Minibinder variants against Marichromatium orotate phosphoribosyltransferase

The target was a Marichromatium protein annotated as orotate phosphoribosyltransferase, and the sequence used may represent only one domain. The binding site spanned several strands, a neighboring helical stretch and the C-terminal tail.

Target sequence: MFRLRALLLPLGVALAISAPVGAETATSADGYQIHYNAIPTATLNPEIASEFKILRSKRRGMLNVGVRGPSEQGMGAPTRARVEVEALTPPSTEATRVPMREITIPERGTVHYVGEFPIEEEQLMVFRIAVTPEGSDQTTKVELEQQFFTED

Starting minibinder, 63 residues: MKLTVEGPPYLEISPKGRELYIFTVRNSKGRKINFSSLKDEDGTYDIFKGTDFQKKLLEKLAQ

The two are predicted to dock like this:
């Protein structure tokens, strides 16, 4: 008549740490992680701008987009994607295509996409970013709203 | 005006394989600027080690 309801030993503190996700991240319905950011090119280190073949200018910006595959733990693997970008400058509703270049670093197994565009002081821009990961039949659409400053 | 660095920095890799950390800095009115920084020798990073133009943009964002 002896029952051993043993000691539970999950001694670990189960921290459900939701890593804070910057405002420039989205997850597709099928689990792809999309990272995107835009920066003024004049803020780049000159050597880095040269590596990107980007003119440093107070009147130019650069958009970066990276895609990682689905993962149950942590960041997925870098993934190639079709990346299409349009930019608007409110109050205009006219969208202009932003050409995107693929940048691959084989030694690191990384891939990302870079586009350039003109900017003006205090200009608010809206980027419409459409990403179709290689290995997915789904296109994920995100918007990035960002104001730029040229220090005039 | 108070500036806030949002979230963990995003890691970007330059064409020659250098590690860049992309930071989002936002003021209390909700305006933001993204910046890049290289990792320091001790494995840290500092948004104030940017170019002179970057420093001026941070000052303007703080107005």
């Amino acid at each position: 008549m002896f029952r051993l309801r043993a000691l539970l030993l999950p001694l670990g503190v189960a921290l459900a740490i939701s890593a804070p996700v910057g405002a420039e991240t989205a997850t597709s319905a099928d689990g792809y992680q999309i990272h995107y950011n835009a920066i003024p090119t004049a803020t780049l280190n000159p050597e880095i701008a040269s590596e990107f073949k980007i003119l440093r200018s107070k009147r130019r910006g650069m958009l970066n987009v990276g895609v990682r595959g689905p993962s149950e733990q942590g960041m997925g693997a870098p993934t190639r994607a079709r990346v299409e970008v349009e930019a608007l400058t409110p109050p205009s509703t006219e969208a202009t295509r932003v050409p995107m270049r693929e940048i691959t670093i084989p030694e690191r197994g990384t891939v990302h996409y870079v586009g350039e565009f003109p900017i003006e002081e205090e200009q608010l821009m809206v980027f419409r970013i459409a990403v179709t990961p290689e290995g997915s039949d789904q296109t994920t659409k995100v918007e990035l709203e960002q104001q730029f400053f040229t220090e005039d | 005006m108070k500036l806030t660095v949002e979230g963990p920095p995003y890691l970007e890799i330059s064409p020659k394989g250098r590690e860049l950390y992309i930071f989002t800095v936002r003021n209390s009115k909700g305006r933001k600027i993204n910046f890049s920084s290289l990792k320091d020798e001790d494995g840290t990073y500092d948004i104030f080690k940017g170019t002179d133009f970057q420093k001026k943009l941070l000052e303007k964002l703080a107005q």

All structures and binding effects described here were predicted by computation, and none was measured experimentally.

In the starting model, the binder's second and third strands lay against target residues including His35, Ile48, Phe52, Asn64 and His112, with salt bridges to Glu47, Glu51 and Arg108. Its fourth strand and its helix reached target Ala38, Thr43 and the tail around Phe149. Each design was made from the best one so far, called the baseline, and compared with it.

Y45F was computed to be strongly favorable and became the baseline. Binder Tyr45, in a loop, had no consistent contact with the target, and phenylalanine only grazed target Arg5. Elsewhere, binder Ile13, Arg31 and Thr51 gained packing against target Thr110, Phe149 and Thr43, respectively, while binder Lys60 left Phe149. Removing the hydroxyl may have helped the binder's own packing, but the direct contacts did not explain so large an effect.

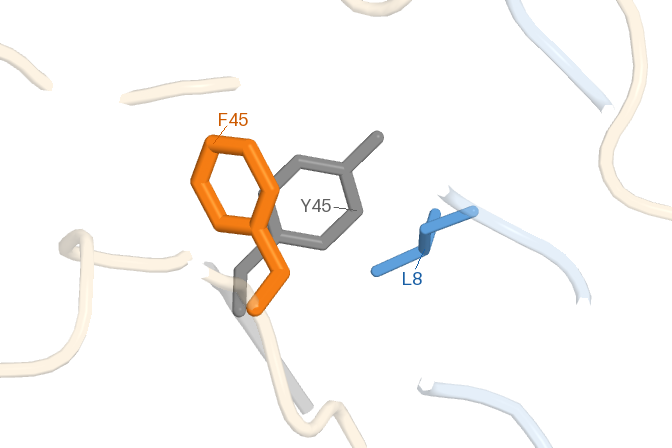
Y45F is shown with target Leu8, with the old side chain in gray, the new one in orange and the target in blue. These views use one predicted model apiece and draw its polar contacts as dashes; a bond that most other predictions lack is treated as absent in the text.

For R18K, the computed effect was strongly unfavorable. Binder Arg18, in the third strand, had rested against target Ile48 and formed a salt bridge with Glu51. With lysine, the binder could not be placed reliably on the target. Since the positive charge was retained, the reach or the broad hydrogen-bonding group of arginine probably mattered.

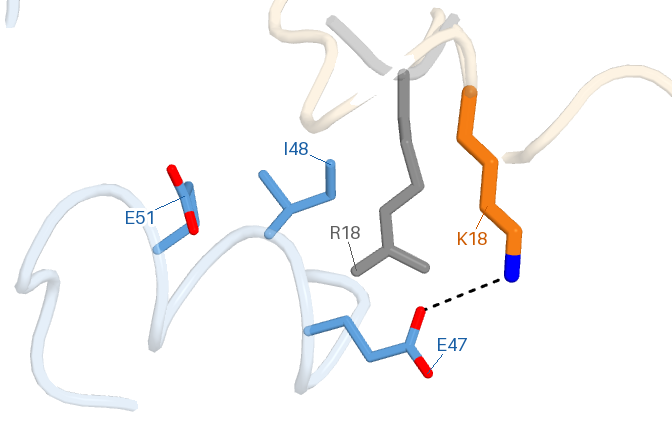
R18K is shown with target Glu47, Ile48 and Glu51.

E12D, in the second strand, was computed to be unfavorable. Binder Glu12 had packed against target Asn64 and His112, whereas aspartate made only a hydrogen bond to Asn64. The binder shifted, gaining backbone hydrogen bonds to target His112 and Gln146 but losing one to Arg108. A charge held closer to the backbone may have fitted this surface less well.

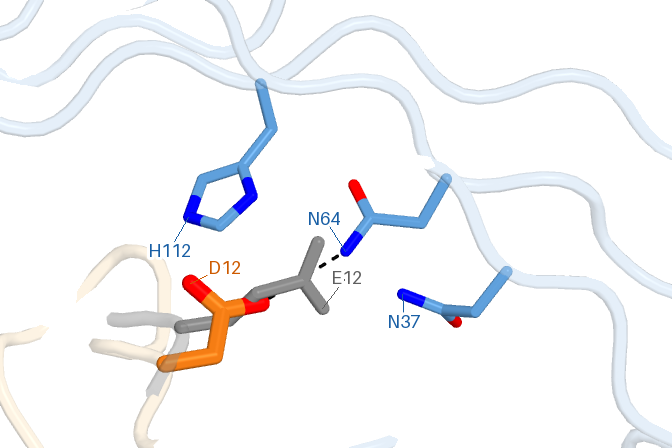
E12D is shown with target Asn37, Asn64 and His112.

The F23A design was computed to be highly unfavorable. Binder Phe23, in the third strand, made no lasting target contact, yet the alanine variant had no dependable bound arrangement. The ring may have supported the binder's fold and so positioned its neighbors at the interface.

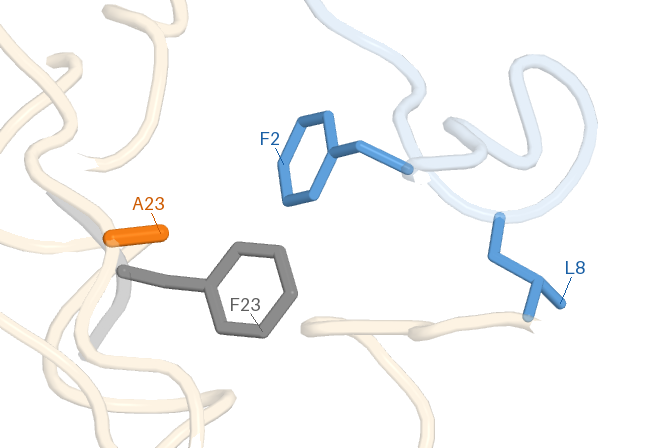
F23A appears with target Phe2 and Leu8.

Together, V5I+G17D were computed to be strongly unfavorable. Binder Val5, in the first strand, had no regular target partner, while the backbone of Gly17, in the third, hydrogen-bonded to target Arg108. The double mutant gave no trustworthy model of the complex. Extra bulk at position 5 or the loss of glycine's backbone freedom could have been responsible, and the two were not separated.

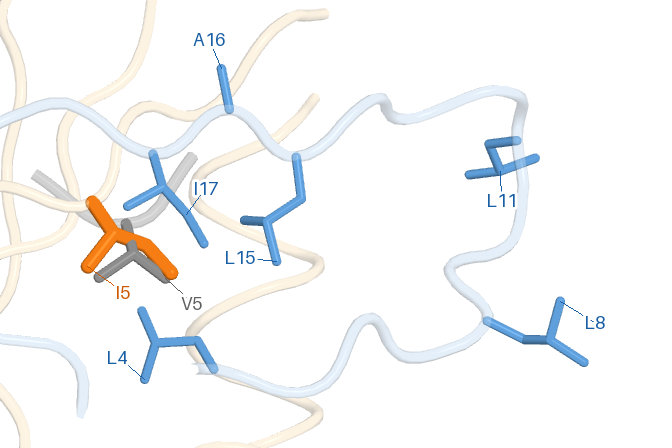
V5I is shown with target Leu4, Leu8, Leu11, Leu15, Ala16 and Ile17.

V5S was computed to be unfavorable by a wide margin. No reliable placement emerged, although the valine had no steady target contact to lose. Serine is smaller, more polar and less inclined to form strands, so the effect may have arisen within the binder's fold.

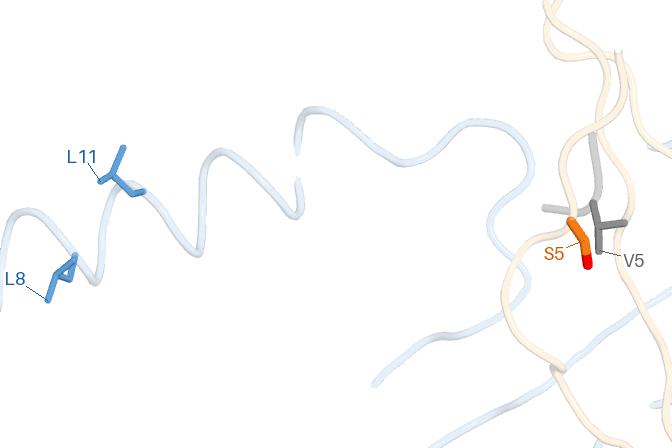
V5S appears with target Leu8 and Leu11.

E12T was computed to be about neutral, and the baseline stood. Threonine gave up the glutamate's packing against target Asn64 and only brushed His112. Backbone hydrogen bonds formed from binder Ile13 to target His112 and from binder Lys32 to target Gln146, while the one to target Arg108 disappeared. These gains and losses may have offset each other.

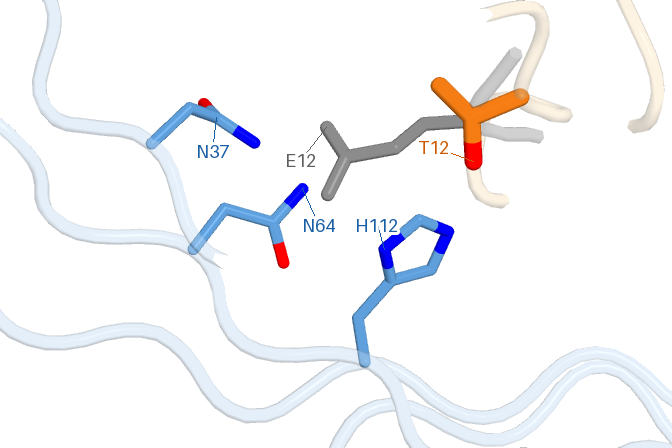
E12T is shown with target Asn37, Asn64 and His112.

At the same position, E12M was computed to be favorable and was carried forward. Methionine kept the packing against target Asn64 and His112 and also reached Phe52. Binder Ser14 settled against Phe52 as well, and binder Phe35 against target Thr43. A long, flexible, uncharged side chain appeared to suit this partly aromatic surface better than either acid or the short threonine.

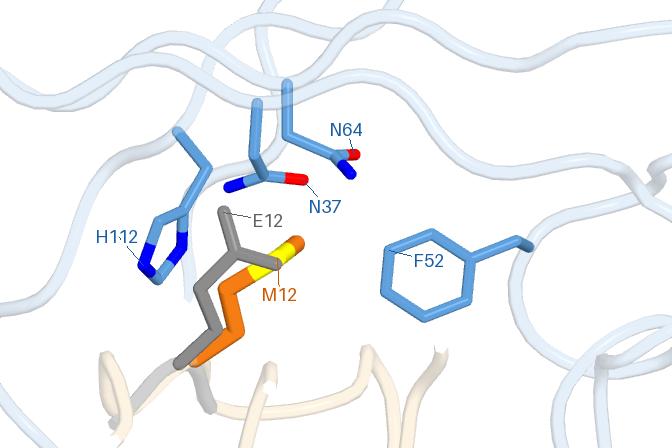
E12M is shown with target Asn37, Phe52, Asn64 and His112.

P15L, in the loop joining the second and third strands, was computed to be strongly unfavorable. Binder Pro15 had touched target Glu51, Phe52 and Ile103, and leucine kept only the first two. Nearby contacts were rearranged, with binder Met12 losing its packing against target Phe52 and His112. Proline restricts the backbone and may have held the turn in a shape that fitted the site.

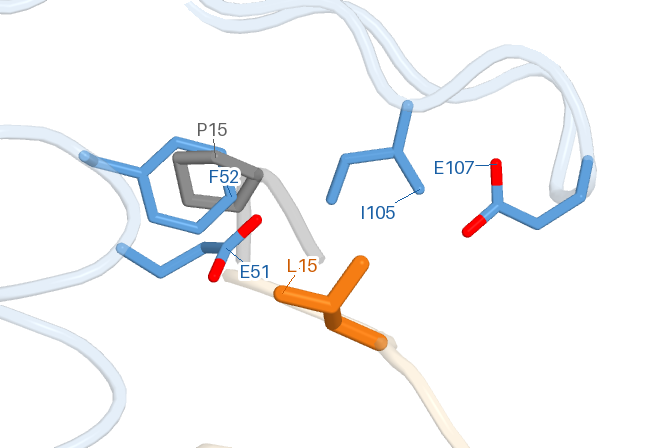
P15L is shown with target Glu51, Phe52, Ile105 and Glu107, with the previous binder superimposed on the new pose.

The computed effect of F35L was favorable, and this design became the baseline. Binder Phe35, in the fourth strand, had lain against target Thr43, while leucine made only marginal contact with Ile39. The binder moved, and its Tyr10 gained hydrogen bonds to target His112 and the Gly66 backbone, although binder Lys16 lost a backbone hydrogen bond to target Glu51. The smaller side chain may have allowed better seating elsewhere.

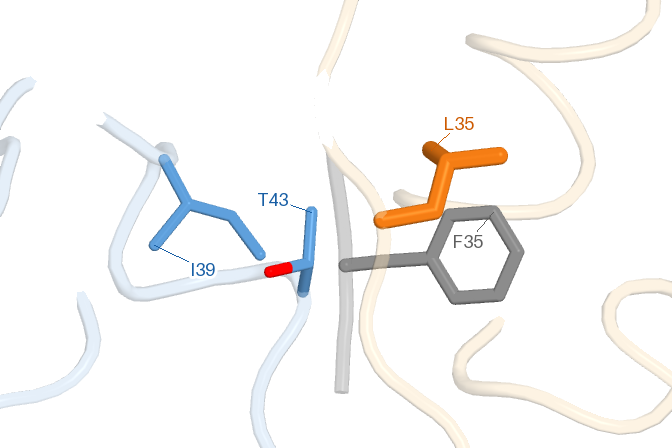
F35L appears with target Ile39 and Thr43.

Y10F+I47L was computed to be favorable, and both mutations were kept. In the second strand, binder Phe10 gave up the tyrosine's hydrogen bonds but still packed against target His35 and Gly66, and added Asn64 and Val65. Binder Met12 also reached target Met62. Loop position 47 had no persistent target contact with either side chain. The broader packing offered a plausible explanation, but neither mutation was tested alone.

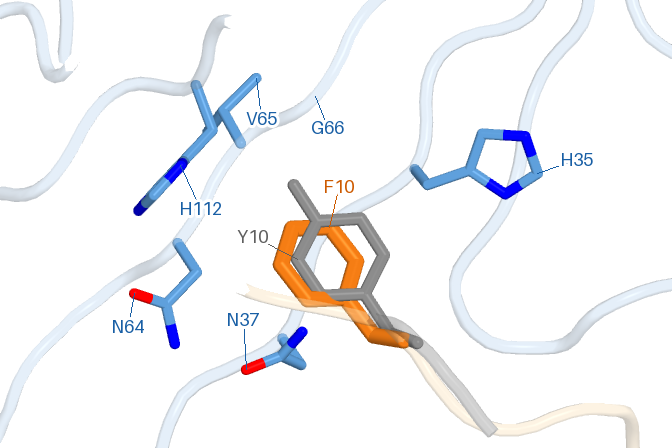
Y10F is shown with target His35, Asn37, Asn64, Val65, Gly66 and His112.

In the binder's helix, Q54Y was computed to be highly unfavorable. Tyrosine retained the glutamine's contact with target Thr43 and added a hydrogen bond to its backbone, and binder Lys56 gained a salt bridge to target Glu151. However, binder Arg31, Thr51 and Phe53 lost contacts with target Phe149, Ala42 and Pro40, respectively. The bulky ring may have disturbed the fit around the helix.

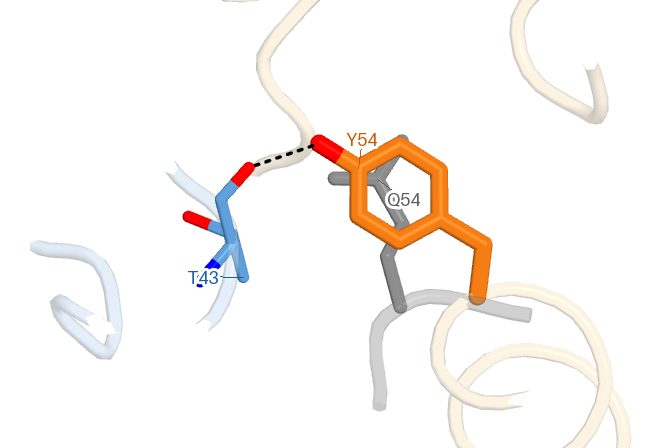
Q54Y is shown with target Thr43, with the previous binder superimposed on the new pose.

F53I made essentially no computed difference and was not adopted. Binder Phe53, also in the helix, had touched target Pro40, Ala42, Thr43, Lys58, Thr150 and Glu151, of which isoleucine kept Ala42 and Lys58. New contacts between binder Thr51 and target Thr43 may have compensated. Despite its extensive packing, the ring seemed replaceable by this smaller hydrophobic group.

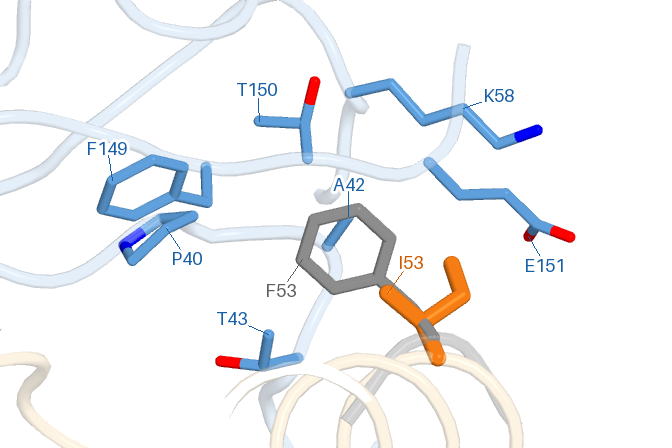
F53I appears with target Pro40, Ala42, Thr43, Lys58, Phe149, Thr150 and Glu151.

On the baseline now carrying Phe10, Leu35 and Leu47, P15L was computed to be strongly unfavorable. Here the proline had rested on target Ile105, whereas leucine lay against Glu51 and Phe52. The binder shifted, its Phe10 leaving target Asn64 and Gly66 and its Met12 leaving Phe52. The same result in two backgrounds strengthened the inference that proline organized this turn.

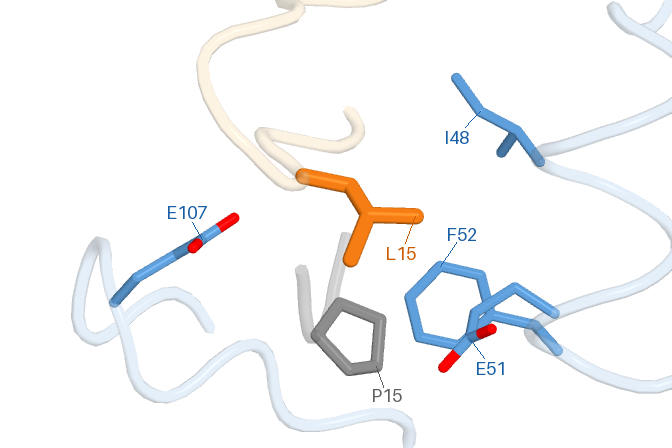
P15L is shown with target Ile48, Glu51, Phe52 and Glu107, with the previous binder overlaid on the new pose.

L35I was computed to be roughly neutral, so leucine stayed. Binder Leu35 had lightly touched target Ile39 and Thr43, and isoleucine skimmed only Ile39. With so little direct contact, the branching of the side chain apparently mattered little.

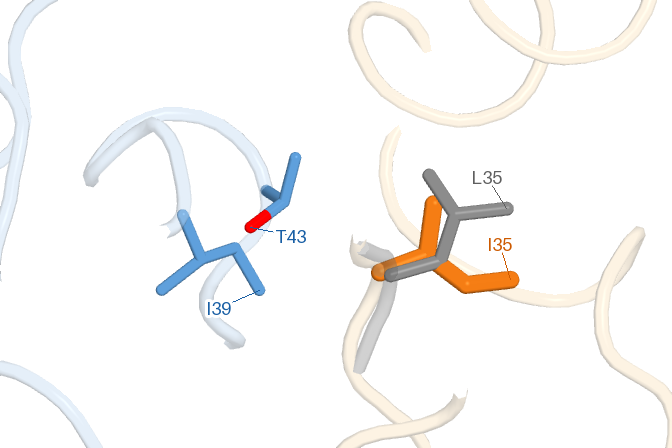
L35I appears with target Ile39 and Thr43.

For E19D, in the third strand, the computed result was unfavorable. Both acids formed a salt bridge with target Arg108. With aspartate, however, binder Met12 lost target Met62, and binder Ile13 replaced Pro15 against target Ile105. Maintaining the bridge with a shorter side chain may have pulled nearby packing out of place.

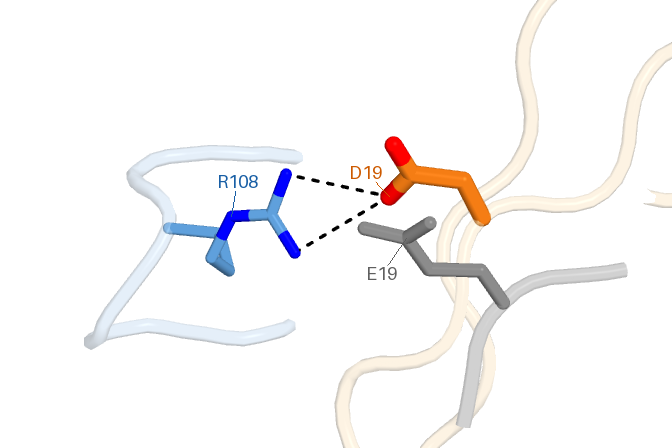
E19D is shown with target Arg108.

N34Q was computed to be very unfavorable. Binder Asn34, in the fourth strand, had hydrogen-bonded to target Gln146 and the Ala38 backbone while packing against Ile39. Glutamine kept the Ala38 bond and touched Asn37, but lost the other two partners, and binder Phe10 and Met12 each lost some packing. The extra methylene probably made the amide too long to link both target strands.

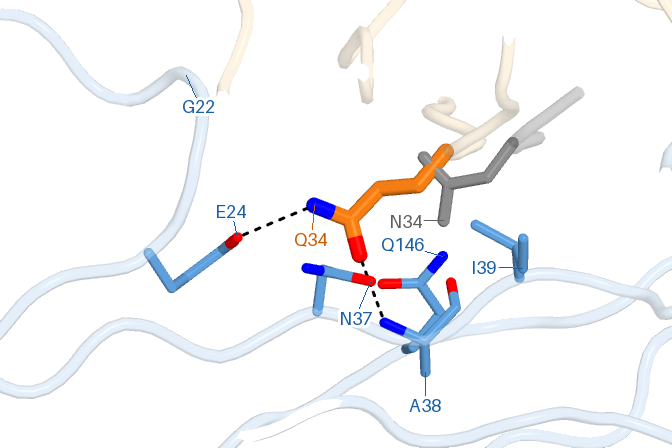
N34Q is shown with target Gly22, Glu24, Asn37, Ala38, Ile39 and Gln146.

The loop mutation K16M was computed to have little effect and was not retained. Lysine and methionine both packed against target Glu51, and binder Leu47 picked up a contact with target Leu4. The positive charge at position 16 seemed dispensable despite the neighboring acid.

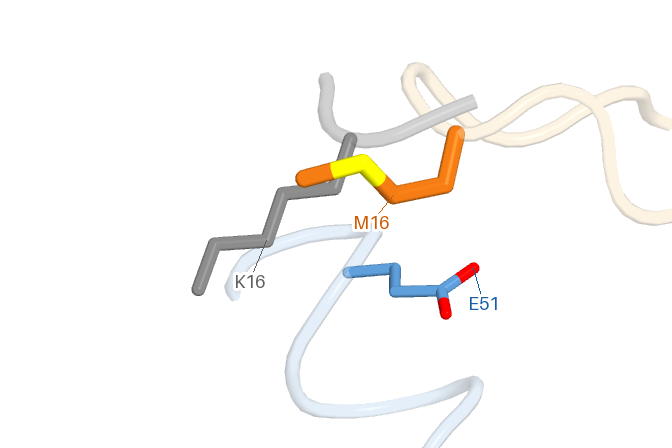
K16M appears with target Glu51.

I22Q, in the third strand, was computed to be strongly unfavorable. Binder Ile22 had packed against target Asn37 and Ile39. Glutamine kept Asn37 and hydrogen-bonded to Asn64, but lost Ile39. Binder Met12 also lost target Met62, and the salt bridge from binder Glu19 to target Arg108 broke. The new polar contact apparently could not replace a branched hydrophobic side chain.

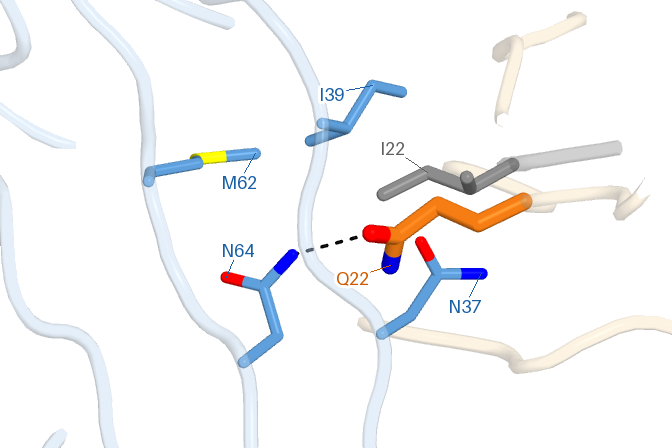
I22Q is shown with target Asn37, Ile39, Met62 and Asn64.

The best design overall carried Y10F+E12M+F35L+Y45F+I47L. It was computed to be far more favorable than the start, and its interface was predicted with confidence.

Final sequence: MKLTVEGPPFLMISPKGRELYIFTVRNSKGRKINLSSLKDEDGTFDLFKGTDFQKKLLEKLAQ

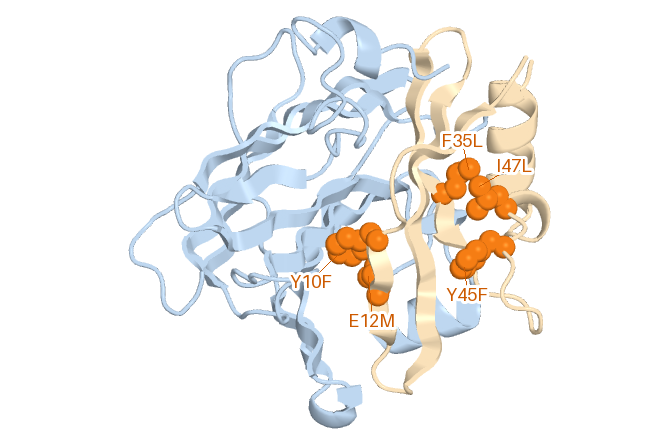
The whole final complex is shown with the target in pale blue, the binder in pale orange and the side chains that differ from the start as orange spheres.

Against this target, the predictions favored hydrophobic binder side chains across the strand surface: methionine at 12 for target Phe52, Met62, Asn64 and His112, and isoleucine at 22 for Asn37 and Ile39. Phenylalanine at 10 covered target His35 and Asn64 to Gly66, though it was tested only together with Leu47. The preferred polar residues were specific in length and shape, with binder Arg18 facing target Glu47 and Glu51, binder Glu19 facing Arg108, and binder Asn34 linking Ala38 and Gln146.

The predictions also favored Pro15 in the binder's turn, leucine or isoleucine at 35, and Val5, Phe23 and Phe45, which probably acted through the fold. Position 16 accepted lysine or methionine, and position 53 phenylalanine or isoleucine. They argued against aspartate at 12 or 19, leucine at 15, lysine at 18, glutamine at 22 or 34, and tyrosine at 54, even where the mutation preserved a charge or added a hydrogen bond.